# Reading a nanobody interface on a Trm112 family protein

The starting design is a 124-residue nanobody (VHH) modelled against a Trm112 family protein.

Target sequence: MNSELLEIICCPETKQELLLAERDVVRKINRSIRDGAIKNRGGETVKERIDGGLIRKDGTVLYPIRKDIPILLIDESIKL

Starting design: QVQLQESGGGLVQAGGSLKLSCTASGLTSRILAMGWFRQIARKKREFVASINLIVGRTNYLDSVKGRFIISRDDAKNTLYLQMNSLKPEDTAVYYCAATTELGVLYSEEDYDYWGQGTQVTVSS

Co-folded model of the target and the binder:
């Protein structure tokens, strides 16, 4: 993920700053995705692993990153 | 499929400290949050503290903030509650709880798995 992009993107819902998720967090989420334990805020079970994530500054929402593309859609986000 | 076992309870004088432990076994990879509840006499179990196992966010009952510290050892699948400056009103059976859901988890209904409880008695 390009660091300059991180300086200009924000949460589409609240405009809060987004922070790159640590590798351990991504690993834990991917484990839970594999086990079918993660639903996005649109109500769908997340079946595809993530390559990274952007966590809202309040720590309560993660936006997936797949193939270097941040998916900044409220319905695709994961409540933490 | 998840078993929780508390330990570390006992009798302590007011102003003293205890550290509770809760060891998780079974399908622990599904656990996304854990917490501590307590039951005073014949009342409902009340929320004490919680920890998010993905990002580490903690929450506390207001009356224990600054005195109790929840923490976890990932390698040992063990949850801790360090209880300092104990008061007689902290006397209760303390329960470890775990869930496979995320979010802010204050109610008994939010937790899927429970331990058997450990008695903490604080004498004045």
């Amino acid at each position: 993920m390009n660091s300059e992009l991180l300086e200009i993107i924000c949460c589409p819902e609240t405009k809060q700053e987004l922070l790159l998720a640590e590798r351990d967090v991504v690993r834990k989420i991917n484990r839970s995705i594999r086990d079918g334990a993660i639903k996005n805020r649109g109500g769908e079970t997340v079946k595809e692993r993530i390559d990274g994530g952007l966590i809202r500054k309040d720590g309560t929402v993660l936006y997936p990153i797949r193939k270097d593309i941040p998916i900044l859609l409220i319905d695709e986000s994961i409540k933490l | 499929q998840v078993q929780l076992q508390e330990s570390g309870g006992g009798l302590v004088q007011a102003g003293g400290s205890l550290k509770l432990s809760c060891t998780a076994s079974g399908l622990t990879s599904r656990i996304l949050a854990m917490g501590w509840f307590r039951q005073i006499a014949r009342k409902k179990r009340e929320f004490v503290a919680s920890i998010n196992l993905i990002v580490g966010r903690t929450n506390y009952l207001d009356s224990v903030k600054g005195r109790f510290i929840i923490s976890r050892d990932d390698a040992k699948n063990t949850l801790y509650l360090q209880m300092n400056s104990l008061k007689p009103e902290d006397t209760a059976v303390y329960y470890c709880a775990a869930t496979t859901e995320l979010g802010v988890l204050y109610s008994e209904e939010d937790y899927d798995y429970w331990g058997q409880g450990t008695q903490v008695t604080v004498s004045s």

Numbering runs sequentially along each chain, not by an antibody scheme. In the binder's CDR2, L53 makes a backbone hydrogen bond to target K28, I54 packs against target K28 and I29, and R57 hydrogen-bonds to the backbone of target G59 and L80. Framework residue D74 forms a salt bridge with target K28, and L102 in CDR3 rests on target L80.

All structures and outcomes here come from comparing computed models, and none is measured. Each mutant is built on the current lead, the best design so far, and judged against it.

## 1. Positions 29 and 57

Binder S29 in CDR1 grazes target R31 and D35, while R57 bonds to the target's backbone. What follows from S to H at position 29 together with R to L at position 57?

The mutant scores below the starting design and has no reliable pose. Leucine cannot make arginine's side-chain hydrogen bonds, a plausible cause, though either change could be responsible.

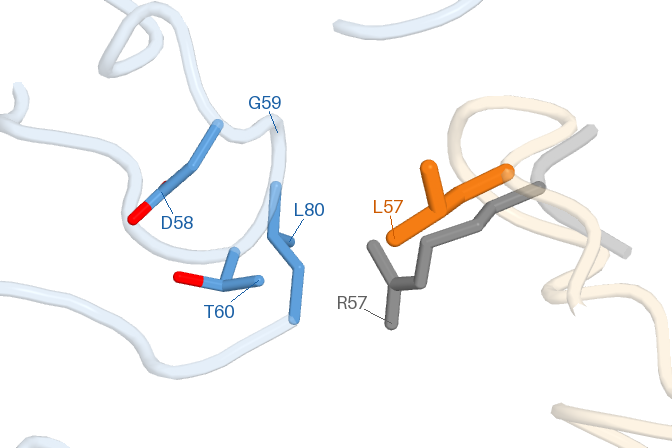
R to L at binder position 57 near target G59 and L80, with the old side chain gray, the new one orange and target residues blue. Throughout, dashed lines are the polar contacts of just the one model drawn; the text follows the consensus of the predictions, so the two can differ.

## 2. Positions 29 and 103

Like S29, binder G103 in CDR3 makes only faint contact, in its case with target K79 and L80. How does S to K at position 29 fare alongside G to T at position 103?

The pair is predicted to destabilize the complex, and the binder's placement becomes uncertain. Both changes add bulk and bring lysine near target R31 or threonine near target K79, so crowding or charge repulsion may contribute.

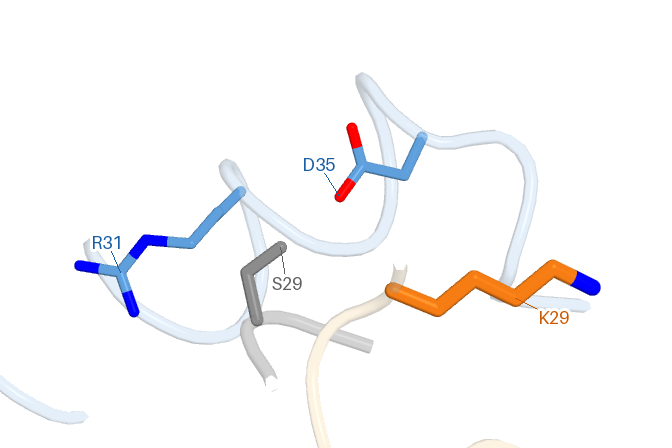
S to K at binder position 29, laid onto the earlier pose, with target R31 and D35.

## 3. Positions 32 and 102

Binder L32 in CDR1 brushes target S32, A37 and I38, and L102 lies against target L80. What happens with L to Y at position 32 and L to V at position 102?

This is a predicted loss, with no dependable pose to inspect. One side chain grows while the other shrinks, and this mutant cannot separate their effects.

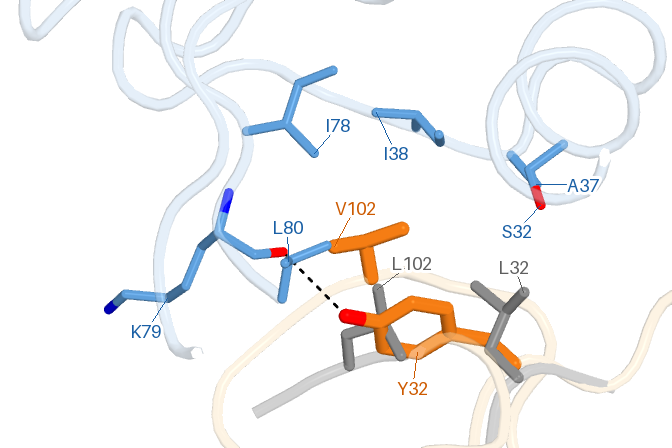
L to Y at binder position 32 and L to V at position 102, with target S32, A37, I38, K79 and L80.

## 4. Position 30

Binder R30 in CDR1 just reaches target D35. What does R to H at position 30 do?

The mutant scores about level with the starting design and is not kept. Histidine hydrogen-bonds to the backbone of target D35 and packs on D35 and A37, while binder V55 picks up contact with target L80. Extra contacts evidently need not bring a predicted gain.

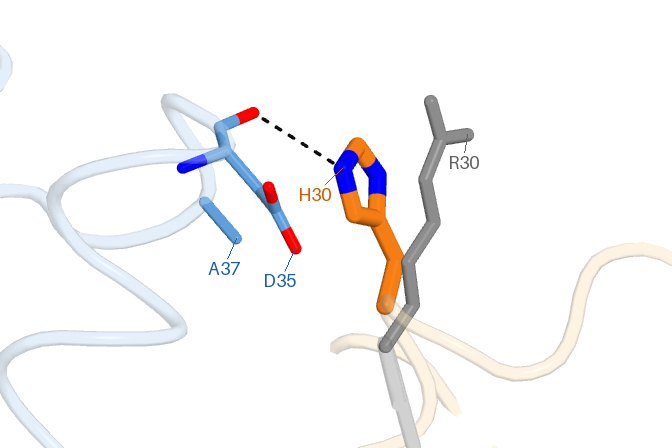
R to H at binder position 30, with target D35 and A37.

## 5. Position 104

Binder V104 in CDR3 has no lasting contact with the target. Does V to I at position 104 matter?

The prediction is essentially unchanged, so valine stays. Isoleucine makes no consistent contact either, so its extra carbon probably has nothing on the target to rest against.

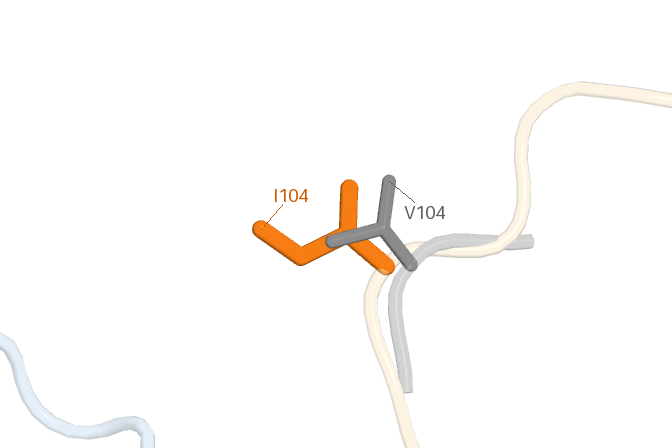
V to I at binder position 104, with no target residue close enough to draw.

## 6. Position 102

Binder L102 meets target L80, one nonpolar side chain against another. How does L to Y at position 102 compare?

The mutant is a poorer predicted binder and cannot be placed with confidence. A rigid ring with a polar tip may fit badly where leucine sits.

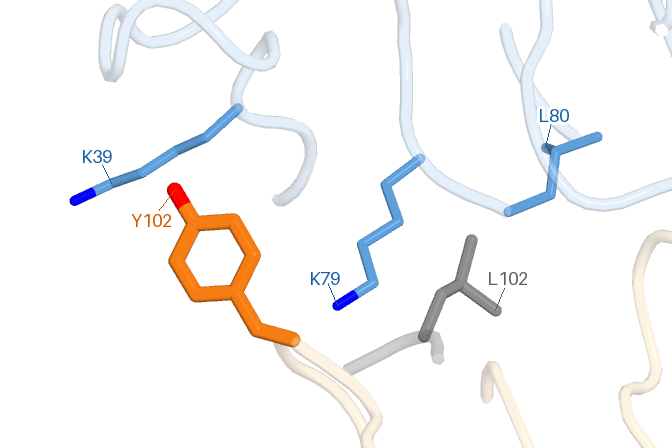
L to Y at binder position 102, laid onto the earlier pose, with target K39, K79 and L80.

## 7. Position 53

Binder L53 holds target K28 through a backbone hydrogen bond. What comes of L to F at position 53?

The change is predicted to stabilize the complex, and this mutant becomes the current lead. Yet F53 only skims target K28, and the salt bridge from binder D74 to K28 disappears. The contacts do not explain the gain, although the ring might influence how CDR2 sits.

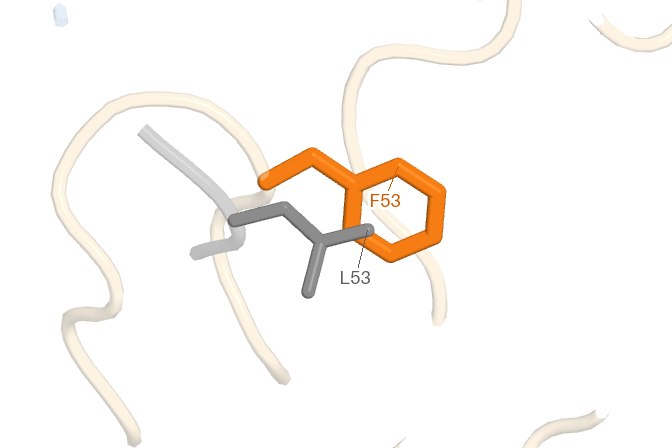
L to F at binder position 53, with no target residue close enough to draw.

## 8. Position 57

Binder R57 still bonds to the backbone of target G59 and L80. What is the effect of R to H at position 57?

The mutant scores far below the current lead, and its pose is unreliable. Histidine can donate a hydrogen bond, but it is shorter and mostly uncharged, so it probably cannot bridge the same backbone groups.

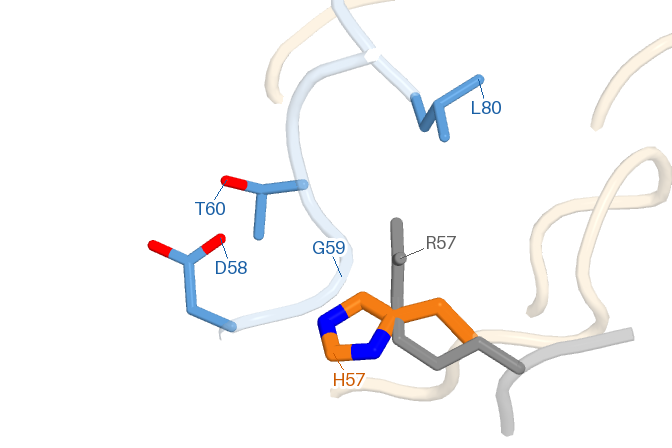
R to H at binder position 57, with target D58, G59, T60 and L80.

## 9. Position 56

Binder G56 in CDR2 makes no regular contact with the target. How does the complex respond to G to D at position 56?

The result is a predicted gain, and D56 joins F53 in the current lead. The aspartate forms a salt bridge with target K28, which lost its pairing with binder D74 earlier. It also lies near the negative target D24, but the attraction appears to outweigh that repulsion.

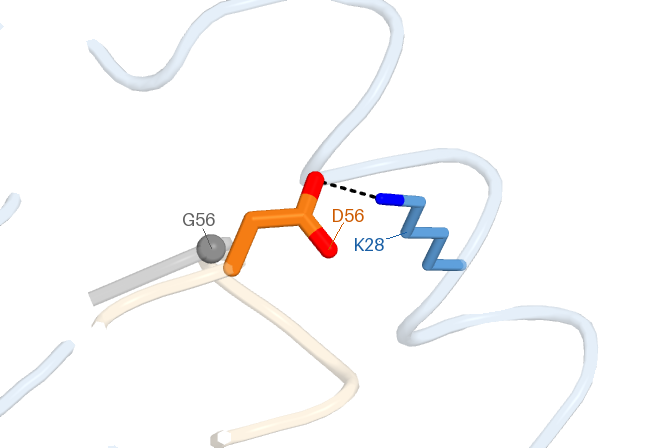
G to D at binder position 56, with target K28.

## 10. Positions 30 and 104

In the current lead, binder R30 hydrogen-bonds to the backbone of target G36 and packs on A37, while V104 stays clear of the target. What do R to H at position 30 and V to P at position 104 do together?

They give a better predicted binder, and both are carried forward. H30 keeps the contact with target A37 and bonds to the backbone of D35 instead. P104 has no stable target contact but may stiffen CDR3. Histidine alone was neutral in the starting design, but the background now differs, so neither change can claim the credit.

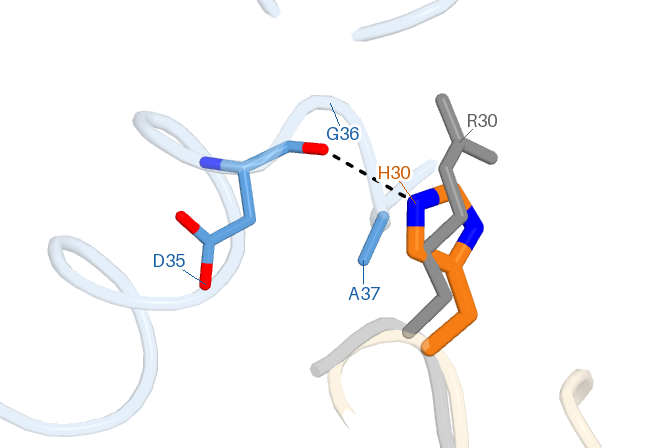
R to H at binder position 30, with target D35, G36 and A37.

## 11. Position 30

Binder H30 now bonds to the backbone of target D35 and leans on A37. Where does H to L at position 30 leave the design?

The predicted binding hardly moves, and histidine stays. Leucine loses the hydrogen bond but still packs on target A37, and binder L32 gains packing on target I38. The bond therefore seems dispensable, or is offset by the new nonpolar contact.

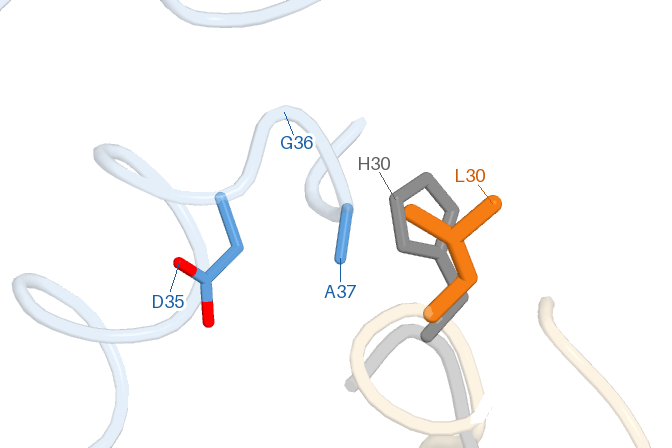
H to L at binder position 30, with target D35, G36 and A37.

## 12. Positions 30 and 57

Binder H30 bonds to the backbone at target D35, and R57 does so at G59 and L80. What about H to R at position 30 combined with R to V at position 57?

The predicted loss is large. R30 returns to the backbone of target G36 and packs on A37, whereas V57 keeps no steady hold on the target. The missing bonds at position 57 are a likely contributor, though this pair does not isolate them.

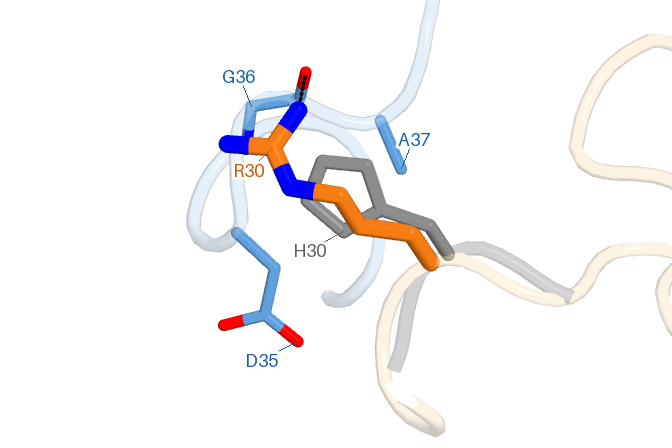
H to R at binder position 30, with target D35, G36 and A37.

## 13. Position 54

Binder I54 lies against K28 and I29 on a target helix. How does I to E at position 54 turn out?

It is predicted to destabilize the complex severely, and no trustworthy pose emerges. Glutamate could in principle pair with target K28, but it likely sacrifices nonpolar packing and pushes a charge against target I29.

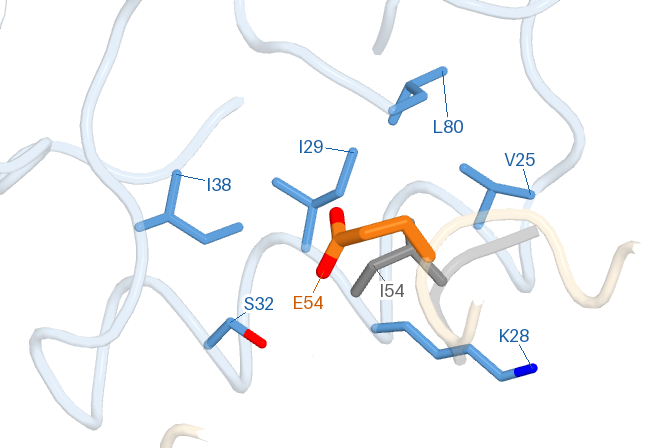
I to E at binder position 54, laid onto the earlier pose, with target V25, K28, I29 and L80.

## 14. Position 102

In the current lead, binder L102 packs on target K79 and L80 and makes a backbone hydrogen bond to K79. What does L to V at position 102 do on its own?

The mutant is a much poorer predicted binder. Valine still touches both target residues, but the hydrogen bond is gone. Its shorter side chain, branched close to the backbone, may fill the space less well and shift the loop.

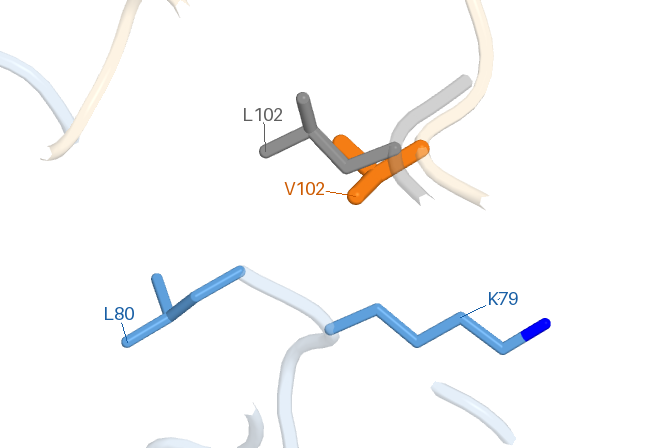
L to V at binder position 102, with target K79 and L80.

## 15. Position 57

Binder R57 links the backbone of target G59 and L80. What happens with R to V at position 57 when H30 stays in place?

This mutant scores below the current lead. Valine is short and nonpolar and makes no sustained target contact, supporting the idea that arginine's reach and hydrogen bonds matter. The loss is smaller than in mutant 12, suggesting that restoring R30 added to the cost there.

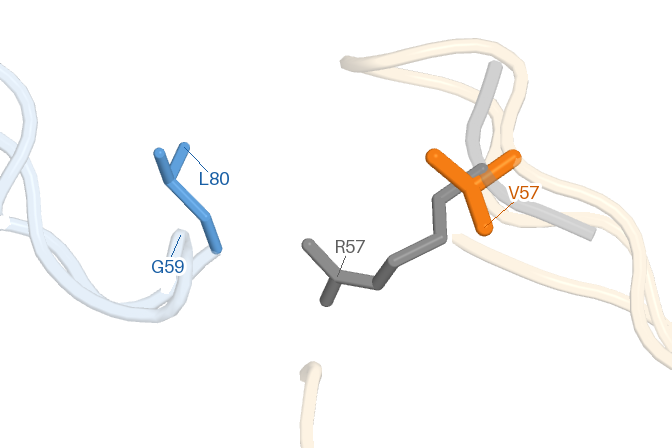
R to V at binder position 57, with target G59 and L80.

## 16. Position 54

Binder I54 covers both K28 and I29 of the target. How does I to V at position 54, which removes one carbon, affect the complex?

The change brings a large predicted loss. Valine retains contact with target I29 but no longer packs on K28. Taken with the glutamate mutant, this suggests that the site needs both nonpolar character and isoleucine's reach.

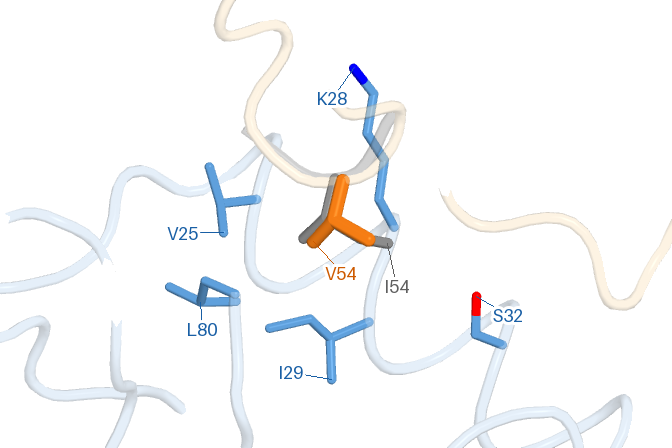
I to V at binder position 54, with target V25, K28, I29 and L80.

## 17. Position 102

Binder L102 combines packing on target K79 and L80 with its backbone bond to K79. What follows from L to S at position 102?

The mutant falls far below the current lead in predicted binding. Serine hydrogen-bonds to the backbone of target K79 and touches K79 and L80, and binder G103 gains a backbone-to-backbone bond with L80. These polar contacts apparently cannot replace leucine's nonpolar bulk.

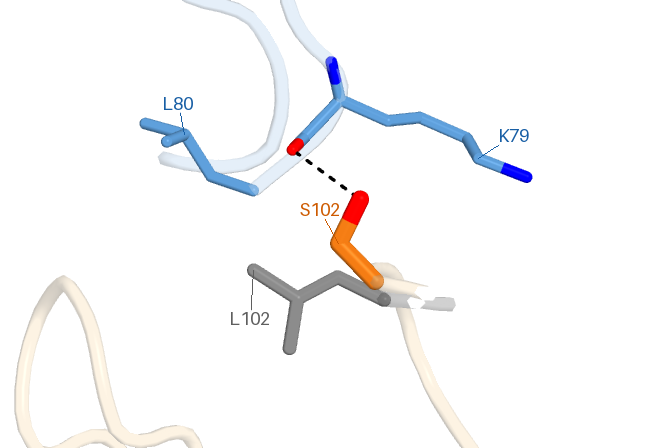
L to S at binder position 102, with target K79 and L80.

## 18. Position 32

Binder L32 only lightly touches target S32 and A37. Does L to I at position 32 make a difference?

It is predicted to destabilize the complex greatly, leaving the pose in doubt. Such faint contacts do not account for this. Moving the branch nearer the backbone may disturb the shape of CDR1.

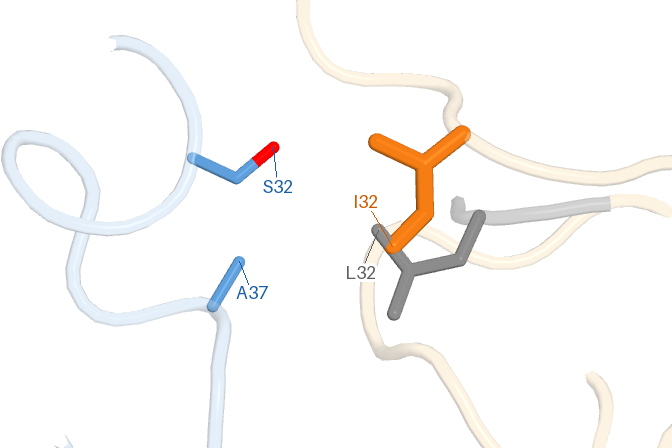
L to I at binder position 32, with target S32 and A37.

## What this target asks of a binder

The best design overall is mutant 10, which carries R to H at position 30, L to F at position 53, G to D at position 56 and V to P at position 104. It is a far better predicted binder than the starting design, with a confidently modelled interface.

Final design: QVQLQESGGGLVQAGGSLKLSCTASGLTSHILAMGWFRQIARKKREFVASINFIVDRTNYLDSVKGRFIISRDDAKNTLYLQMNSLKPEDTAVYYCAATTELGPLYSEEDYDYWGQGTQVTVSS

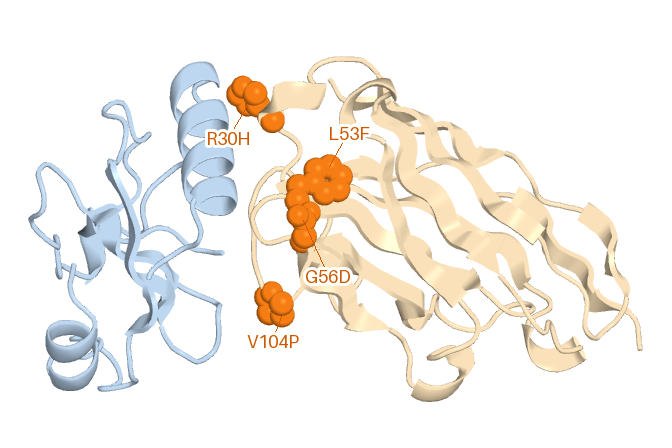
The whole final complex, with the target pale blue, the binder pale orange and side chains that differ from the start as orange spheres.

The predictions favor keeping three binder residues: isoleucine at 54 against target K28 and I29, arginine at 57 reaching the backbone of target G59 and L80, and leucine at 102 on target K79 and L80. Every replacement tried at these positions scores lower.

They also favor aspartate at binder position 56 to pair with target K28, even though like charges remain close: binder D56 near target D24, and binder R72 near target K28. Phenylalanine at 53 helps for reasons the contacts leave open. Binder position 30 accepts histidine or leucine against target A37, and proline at 104 is supported only in combination with H30. Binder S29 on target D35 and binder V55 on target V25 and L80 complete the interface, though neither is tested alone.

The models argue against shortening or charging binder position 54, giving up arginine at 57, putting smaller or aromatic side chains at 102, and assuming that a lightly touching residue such as binder L32 is free to change.